A surface that mixes greasy side chains with carboxylates poses two chemical problems at once: a binder has to cover the nonpolar parts without stranding the acids away from water or a polar partner. Such a site, made of strands and loops, was offered here by a putative beta-lactamase-inhibitor-like PepSY-like domain-containing protein from Duncaniella dubosii. All structures were computed, and every effect on binding was judged from a model's assessment of the interface, with nothing measured.

Target sequence: MTGASSYDVLFASGLEIDFDADGNWTDVDAPRGKVLPAGIVPLEIEEQLPDLSTTTGVNEISRDIYGYELELINGQELAFDTTYKFLGFLD

Starting nanobody: DVQLQESGGGSVQAGGSLTLSCTASGLTSSSNPMGWYRQAPGKERELIATINSSHYPYYKDSVQGRFIITRDNTGDNTKSTVTLQMNRLKPEDTAVYYCNTVNRNTFTRTWGQGTRVTVSS

Structure prediction before any mutation:
């Protein structure tokens, strides 16, 4: 199945996690304006954020076989490859 | 297919300036961001500046305030010129400079052939 069914889990806190058909997470969303809990963003990415933006709060992270996309609380979108190298701003 | 060609490299005394240019063709809506990497002898290739399709720049700390990236798209957005103005050059800026673009959907990087910059003390 190439279009893999997905499902999501909504926590009482408002955190939402989306999963692919194999049970691997693909997206983690905090409520609007809120930052993701510690431990979700890979440390190797998190360590780079102070050098990349004046706003380091991450509202959303998504991943796939190509890498990671982060959305910061200020709306900036950042791309990282599978080895955590910064690729630039998407928006 | 995306094609990238750099120009503007050369030798300059420390404190001088150079302008690198990258002509790009075959761009699509997925070609975002574009940027410059450099590779000094014996070192890994490193990202030094990017610019996205909304003209928002990123600079590595070591070049912040000295280098300016700009992007000028033409016509139907299949072509672009990306420029790196390098000011107050230092010997540690000596490297081969590569223009690149990223496919935002696959994160595939396409590279130019590189242009050599040598900064003498």
């Amino acid at each position: 199945m190439t279009g893999a069914s997905s499902y999501d889990v909504l926590f009482a806190s408002g955190l939402e996690i989306d999963f692919d058909a194999d049970g691997n997470w693909t997206d983690v969303d905090a409520p609007r304006g809120k930052v993701l809990p510690a431990g979700i963003v890979p440390l190797e990415i998190e360590e780079q954020l102070p050098d990349l933006s004046t706003t380091t709060g991450v509202n959303e992270i998504s991943r796939d076989i190509y890498g990671y996309e982060l959305e910061l609380i200020n709306g900036q979108e950042l791309a990282f490859d599978t080895t955590y190298k910064f690729l630039g701003f998407l928006d | 297919d995306v094609q990238l060609q750099e120009s503007g490299g050369g030798s300059v005394q420390a404190g001088g300036s150079l302008t690198l240019s990258c002509t790009a063709s075959g761009l699509t809506s997925s070609s975002n961001p574009m940027g410059w990497y450099r590779q000094a002898p014996g070192k890994e290739r490193e990202l030094i500046a990017t610019i996205n399709s909304s003209h928002y720049p990123y600079y590595k700390d070591s070049v912040q305030g000295r280098f300016i990236i700009t992007r000028d798209n033409t016509g139907d957005n299949t072509k672009s010129t990306v420029t790196l103005q390098m000011n107050r050059l230092k010997p540690e800026d000596t490297a081969v400079y590569y223009c690149n673009t990223v496919n935002r959907n696959t994160f595939t990087r396409t590279w130019g052939q590189g242009t050599r910059v040598t900064v003498s003390s």

Residues are numbered sequentially along each chain, not by an antibody scheme. Swaps always refer to the binder, and target residues are labelled as such. Each mutant was built on and compared with the reference, the best design up to that point, initially the starting nanobody.

The first mutant combined Thr106Ile, Phe107Ile and Arg109Trp in CDR3. Thr106 had rested on target Tyr66, Phe107 had covered target Tyr66, Gly67, Glu69, Ala79, Phe80 and Leu87, and Arg109 had formed a salt bridge with target Asp81. Predicted binding was reduced. Both isoleucines only grazed target Tyr66, while Trp109 lay against target Leu87. Losing the ring's broad coverage along with the salt bridge was a plausible cause.

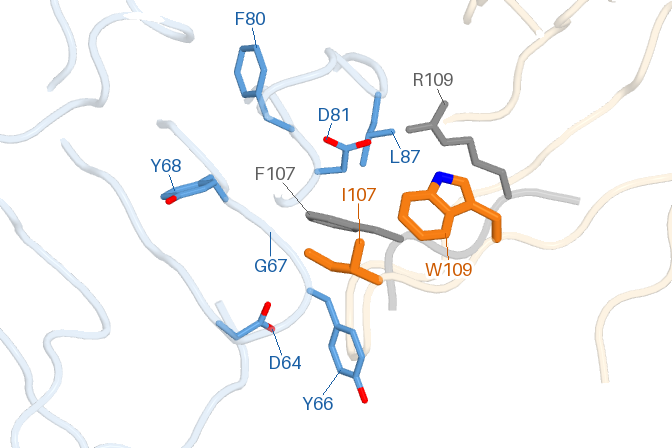
Phe107Ile and Arg109Trp near target Tyr66, Asp81 and Leu87, with old side chains gray, new ones orange and target residues blue. Here and below, any dashes link polar atoms that lie close in one sampled model; some don't hold up in repeat predictions, and the text doesn't count them.

Asn52Trp changed a CDR2 residue that had lightly touched target Phe89, Leu90 and Asp91. The swap was predicted to be very harmful. The model could not place the binder with confidence, perhaps because an indole needed more room than this position had.

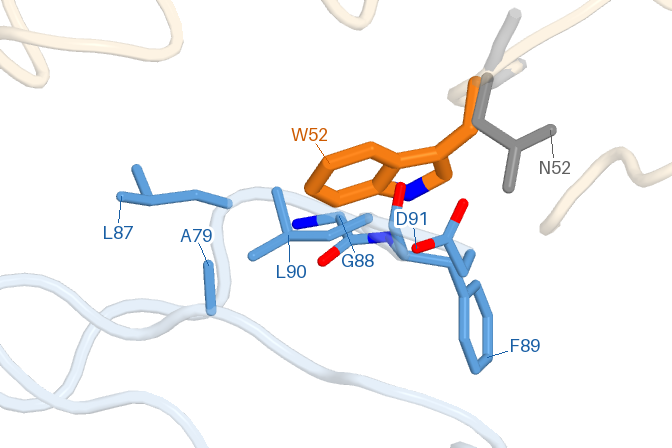
Asn52Trp laid onto the reference pose, near target Phe89, Leu90 and Asp91.

Tyr58Leu, Val102Asp and Phe107Pro came together. Tyr58 in CDR2 had nestled against target Leu52, Phe86 and Phe89, Val102 in CDR3 had brushed target Leu87, and Phe107 had filled its broad patch. The mutant badly underperformed in silico, leaving no reliable binding geometry. Removing two rings and putting a charge beside a leucine could each have contributed.

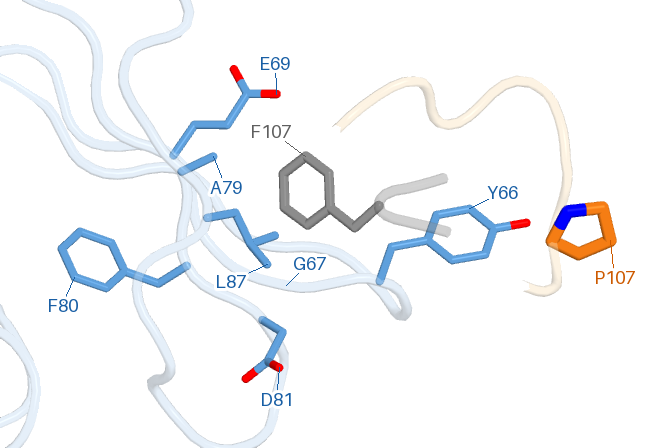
Phe107Pro laid onto the reference pose, near target Tyr66, Ala79, Phe80 and Leu87.

Thr106Ser, Phe107Leu and Arg109Lys altered the CDR3 residues facing target Tyr66, the patch beside it and target Asp81, respectively. Predicted binding was essentially unchanged, and the reference stayed. Ser106 made only faint contact, Leu107 lay along target Tyr66 through Glu69, and Lys109 kept the salt bridge while reaching target Leu87. Binder Arg104 also paired with target Glu69. Preserving each side chain's general character probably made the set tolerable.

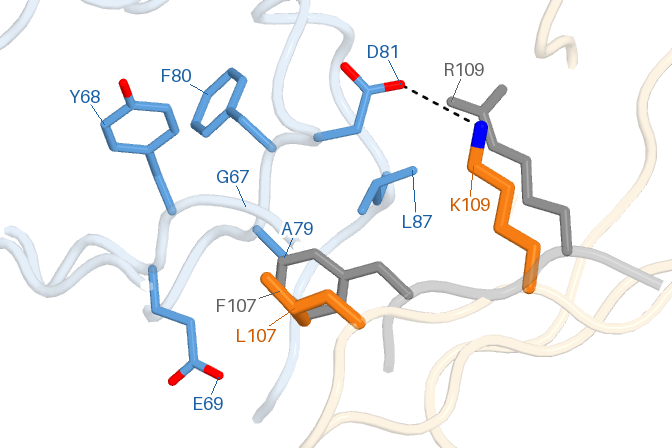
Phe107Leu and Arg109Lys near target Tyr68, Glu69, Asp81 and Leu87.

Ser54Val, Tyr58Glu and Arg109Asn replaced a CDR2 serine at the fringe of target Asp91, the ring on the target's leucine and phenylalanines, and the partner of target Asp81. Predicted binding fell sharply, and the complex could not be modelled with confidence. A carboxylate facing nonpolar residues, with target Asp51 nearby, was one likely liability among the three swaps.

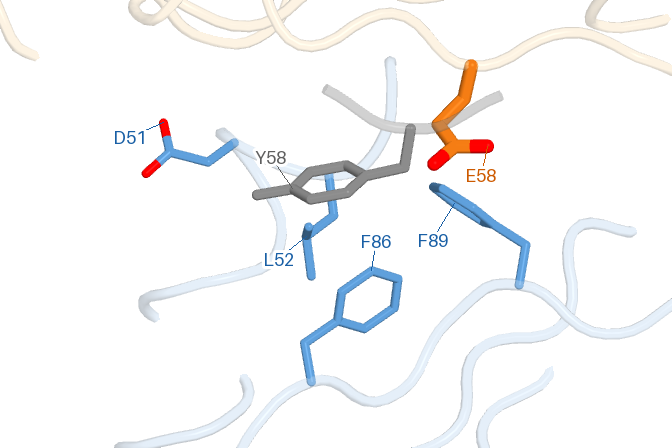
Tyr58Glu near target Asp51, Leu52, Phe86 and Phe89.

Next came Ser54Tyr, Tyr58Leu and Asn105Met. Ser54 had skimmed target Asp91, Tyr58 had sat on its nonpolar cluster, and Asn105 in CDR3 had skimmed target Tyr66. This mutant underperformed in silico. Leu58 still reached target Leu52, Phe86 and Phe89, Tyr54 leaned on target Asp91, and Met105 remained marginal, but binder Tyr56 lost its hydrogen bond to target Gln76. Leucine may have filled the site less fully than tyrosine, though its effect was not isolated.

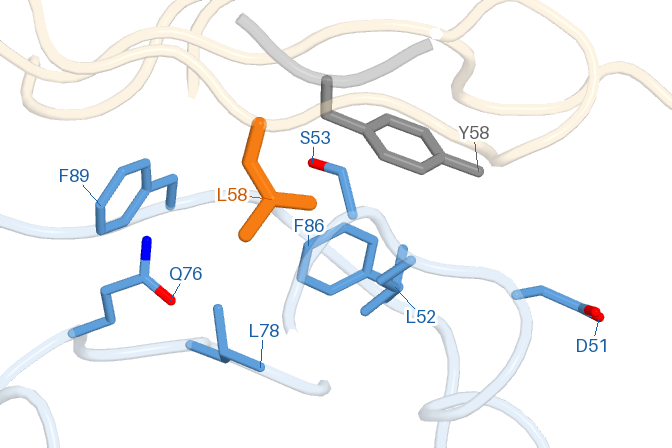
Tyr58Leu near target Leu52, Gln76, Phe86 and Phe89.

Asn52Thr was a single swap at the residue loosely adjoining target Phe89, Leu90 and Asp91. It was predicted to be harmful. Yet Thr52 pressed against target Phe89 and Asp91, and both it and binder Ser54 hydrogen-bonded to that aspartate. These added contacts did not explain the decline.

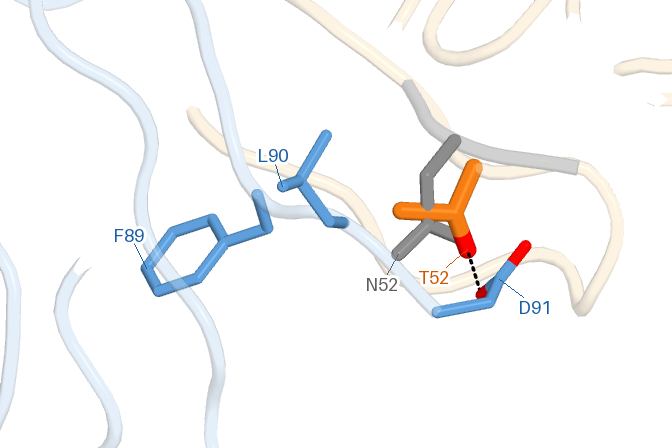
Asn52Thr near target Phe89, Leu90 and Asp91.

Thr106Val exchanged a hydroxyl for a methyl on the residue resting against target Tyr66. Predicted binding was greatly reduced. Val106 kept that contact, and binder Asn52 and Ser54 even gained hydrogen bonds to target Asp91, so the contacts offered no explanation. Since serine had been tolerated in combination, the hydroxyl may have mattered for loop shape or solvation.

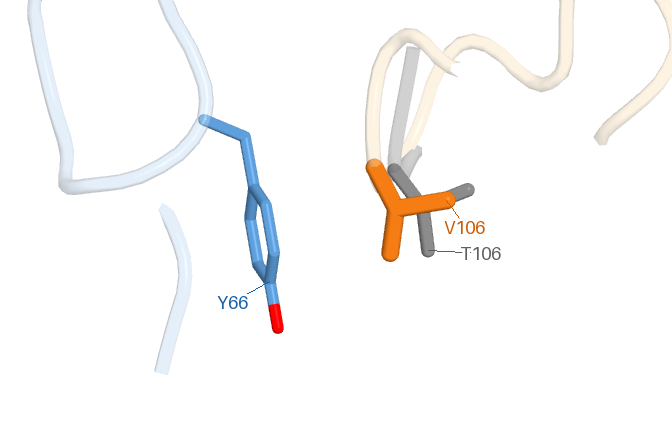
Thr106Val beside target Tyr66.

Pro33Leu, Thr106Val and Arg109Trp changed the CDR1 proline lying on target Gly88, along with the partners of target Tyr66 and Asp81. The set was predicted to be very harmful, and no dependable pose emerged. Thr106Val had already done great damage alone, so little could be concluded about Leu33.

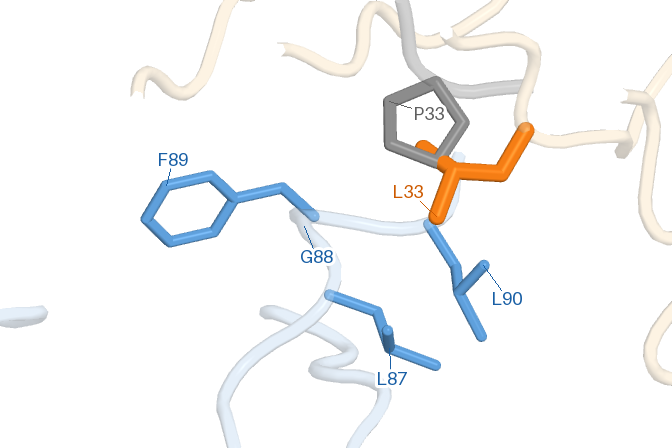
Pro33Leu near target Leu87, Gly88, Phe89 and Leu90.

Asn52Arg put a long cation in place of the amide that had grazed target Phe89, Leu90 and Asp91. The mutant fell far short of the reference in silico, with its placement left uncertain. Despite the nearby acid, arginine was probably too large. Taken with tryptophan and threonine, this suggested a position sensitive to both size and shape.

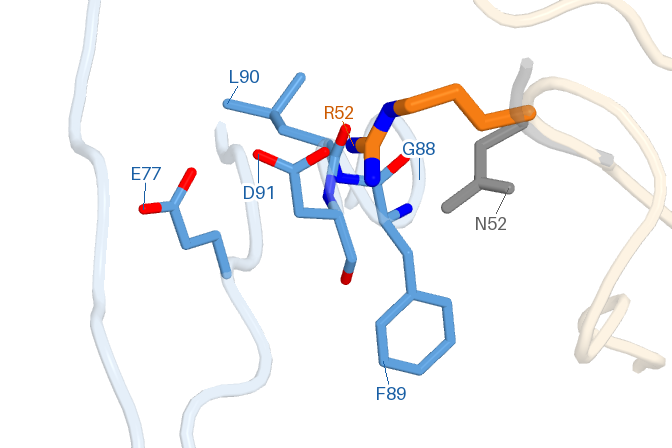
Asn52Arg laid onto the reference pose, near target Glu77, Phe89 and Asp91.

Ser31Lys changed a CDR1 residue that had no persistent contact with the target. Predicted binding improved, and this mutant became the reference. Lys31 itself only brushed target Asp91, but binder Asn52 now packed against that residue and the backbones of binder Ser53 and Ser54 hydrogen-bonded to it. Binder Pro33 slipped off target Gly88. Electrostatic attraction may have helped settle the acid against CDR2, although similar bonds had also appeared in poorer mutants.

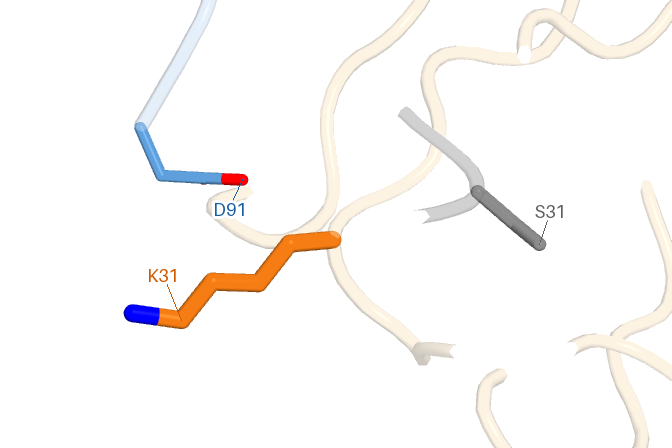
Ser31Lys near target Asp91, with the earlier binder laid onto the new pose.

Ser53Arg, Tyr56Phe and Asn105Tyr followed. Ser53 had hydrogen-bonded to target Asp91, Tyr56 had bonded to target Gln76 while lying on target Phe89, and Asn105 had been at the edge of target Tyr66. Predicted binding dropped steeply. Arg53 formed a salt bridge with target Asp91, but the aspartate lost its packing with binder Asn52 and its bond to the Ser54 backbone. Phe56 kept both neighbours without the hydrogen bond, and Tyr105 added little. The ion pair apparently could not make up for the lost polar contacts.

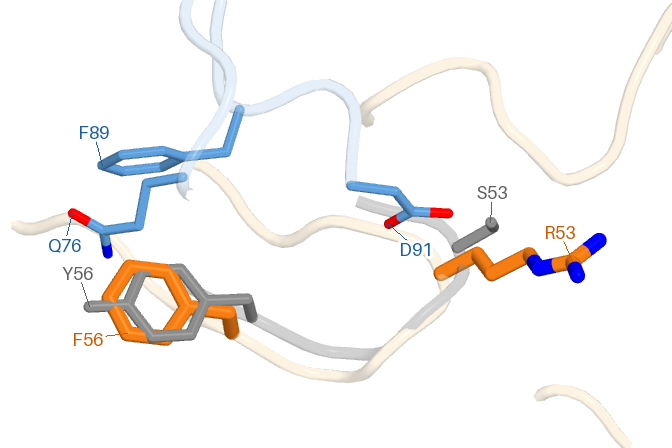
Tyr56Phe and Ser53Arg near target Gln76, Phe89 and Asp91.

Ser53Lys, Tyr58Asn and Thr106Ile replaced a hydrogen-bond partner of target Asp91, the ring on target Leu52, Phe86 and Phe89, and the threonine on target Tyr66. The mutant underperformed severely in silico and yielded no trustworthy arrangement. Each swap removed a feature also missing from earlier weak mutants, so blame could not be assigned.

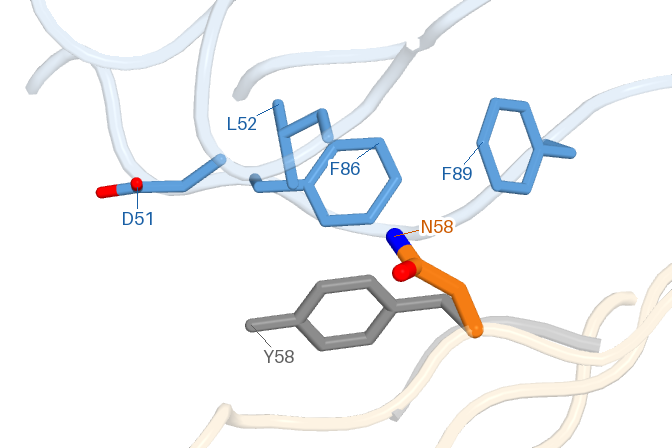
Tyr58Asn laid onto the reference pose, near target Leu52, Phe86 and Phe89.

Lys31Asn, Phe107Arg and Arg109Gln were tried together. Lys31 had hovered by target Asp91, Phe107 had covered its patch, now including target Met1, and Arg109 had contacted target Asp81 and Leu87. The combination was predicted to be harmful. Arg107 formed salt bridges with target Asp64 and Glu69 and retained some packing, Gln109 touched target Leu87, and Asn31 stayed peripheral. Giving up the helpful lysine, or burying a charge at position 107, may have outweighed the new ion pairs.

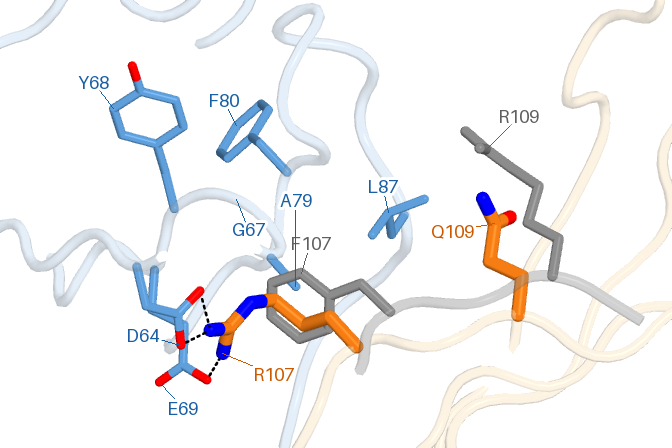
Phe107Arg and Arg109Gln near target Asp64, Glu69 and Leu87.

Another mutant carried Asn32Asp, Pro33Ile and Arg109Gln. In the reference, Asn32 had no lasting contact, Pro33 only skirted target Leu87, Phe89 and Leu90, and Arg109 engaged target Asp81 and Leu87. It outperformed in silico, and all three swaps were carried forward. Ile33 packed on target Gly88 and Leu90, and binder Asn52 gained a hydrogen bond to the target Phe89 backbone. Asp32 made no steady contact, Gln109 gave up the salt bridge, and binder Phe107 left target Tyr66. Better filling over the glycine, which has no side chain, was a plausible but unisolated source of the gain.

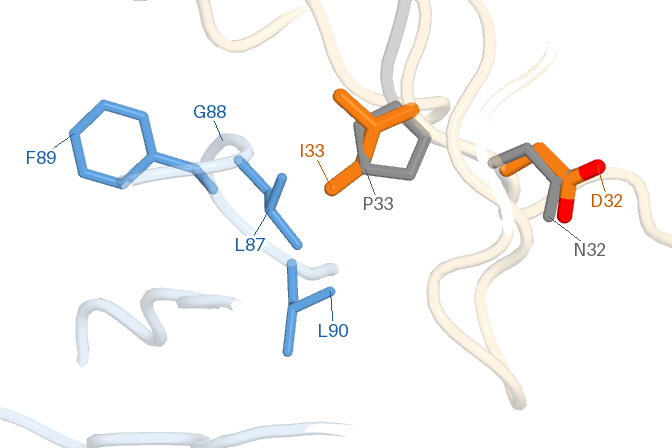
Pro33Ile and Asn32Asp near target Gly88, Phe89 and Leu90.

Asn105Arg, Phe107Leu and Thr108Ala reworked CDR3. Asn105 had grazed target Tyr66, Phe107 had covered target Met1, Gly67, Glu69, Ala79, Phe80 and Leu87, and Thr108 had lacked a stable partner. The set was predicted to be helpful and was kept. Leu107 packed on target Met1, Tyr66, Gly67, Tyr68 and Ala79, Ala108 took over from Thr106 against target Tyr66, and Arg105 just reached target Met1. Elsewhere, binder Arg104 regained its salt bridge with target Glu77, Ile33 reached target Phe89, and framework Asp61 no longer sat close to target Asp51. Leu107 had earlier been part of a neutral set, so the gain probably depended on its context.

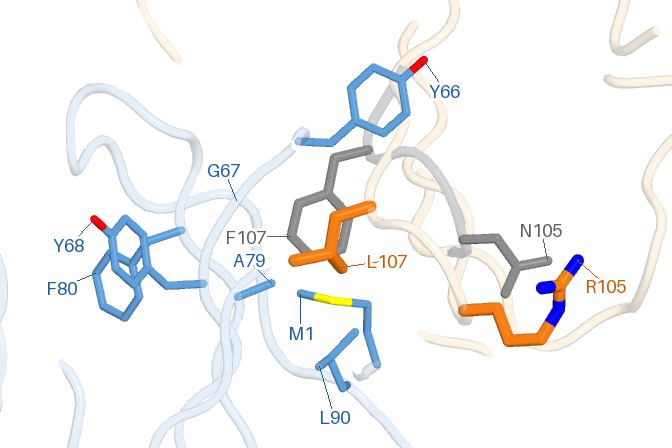
Phe107Leu and Asn105Arg near target Met1, Tyr66, Tyr68 and Ala79.

That mutant was the best overall, with a confidently modelled interface and predicted binding far above the start. It carried Ser31Lys, Asn32Asp, Pro33Ile, Asn105Arg, Phe107Leu, Thr108Ala and Arg109Gln.

Final sequence: DVQLQESGGGSVQAGGSLTLSCTASGLTSSKDIMGWYRQAPGKERELIATINSSHYPYYKDSVQGRFIITRDNTGDNTKSTVTLQMNRLKPEDTAVYYCNTVNRRTLAQTWGQGTRVTVSS

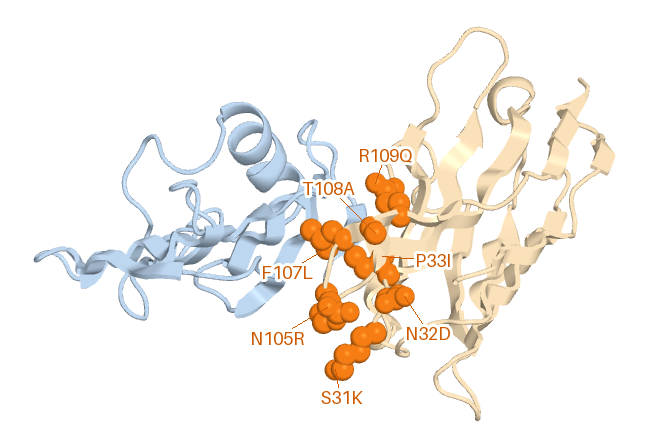
The whole final complex, with the target pale blue, the binder pale orange and side chains that differ from the start as orange spheres.

The predictions favored nonpolar cover for the target's stretch from Phe86 to Leu90, supplied by binder Ile33, Leu47, Tyr56, Tyr58 and Val102. Every mutant lacking Tyr58 did worse, though always with other swaps present. The patch around target Tyr66 and Ala79 suited leucine or phenylalanine at binder position 107. Target Asp91 was best met by the small polar side chains of Asn52, Ser53 and Ser54, with Lys31 nearby. Salt bridges flanked the packing, from binder Arg104 to target Glu69 and Glu77 and from framework Glu44 to target Lys85, whereas the one to target Asp81 was dispensable.

The clearest things to avoid, each predicted to be harmful on its own, were replacing Asn52, especially with something bulky, and trading the hydroxyl of Thr106 for a methyl. Evidence from combined swaps also argued against long cations at position 53 and polar or charged residues at 58 and 107. An extra hydrogen bond or salt bridge was never enough by itself to signal better predicted binding.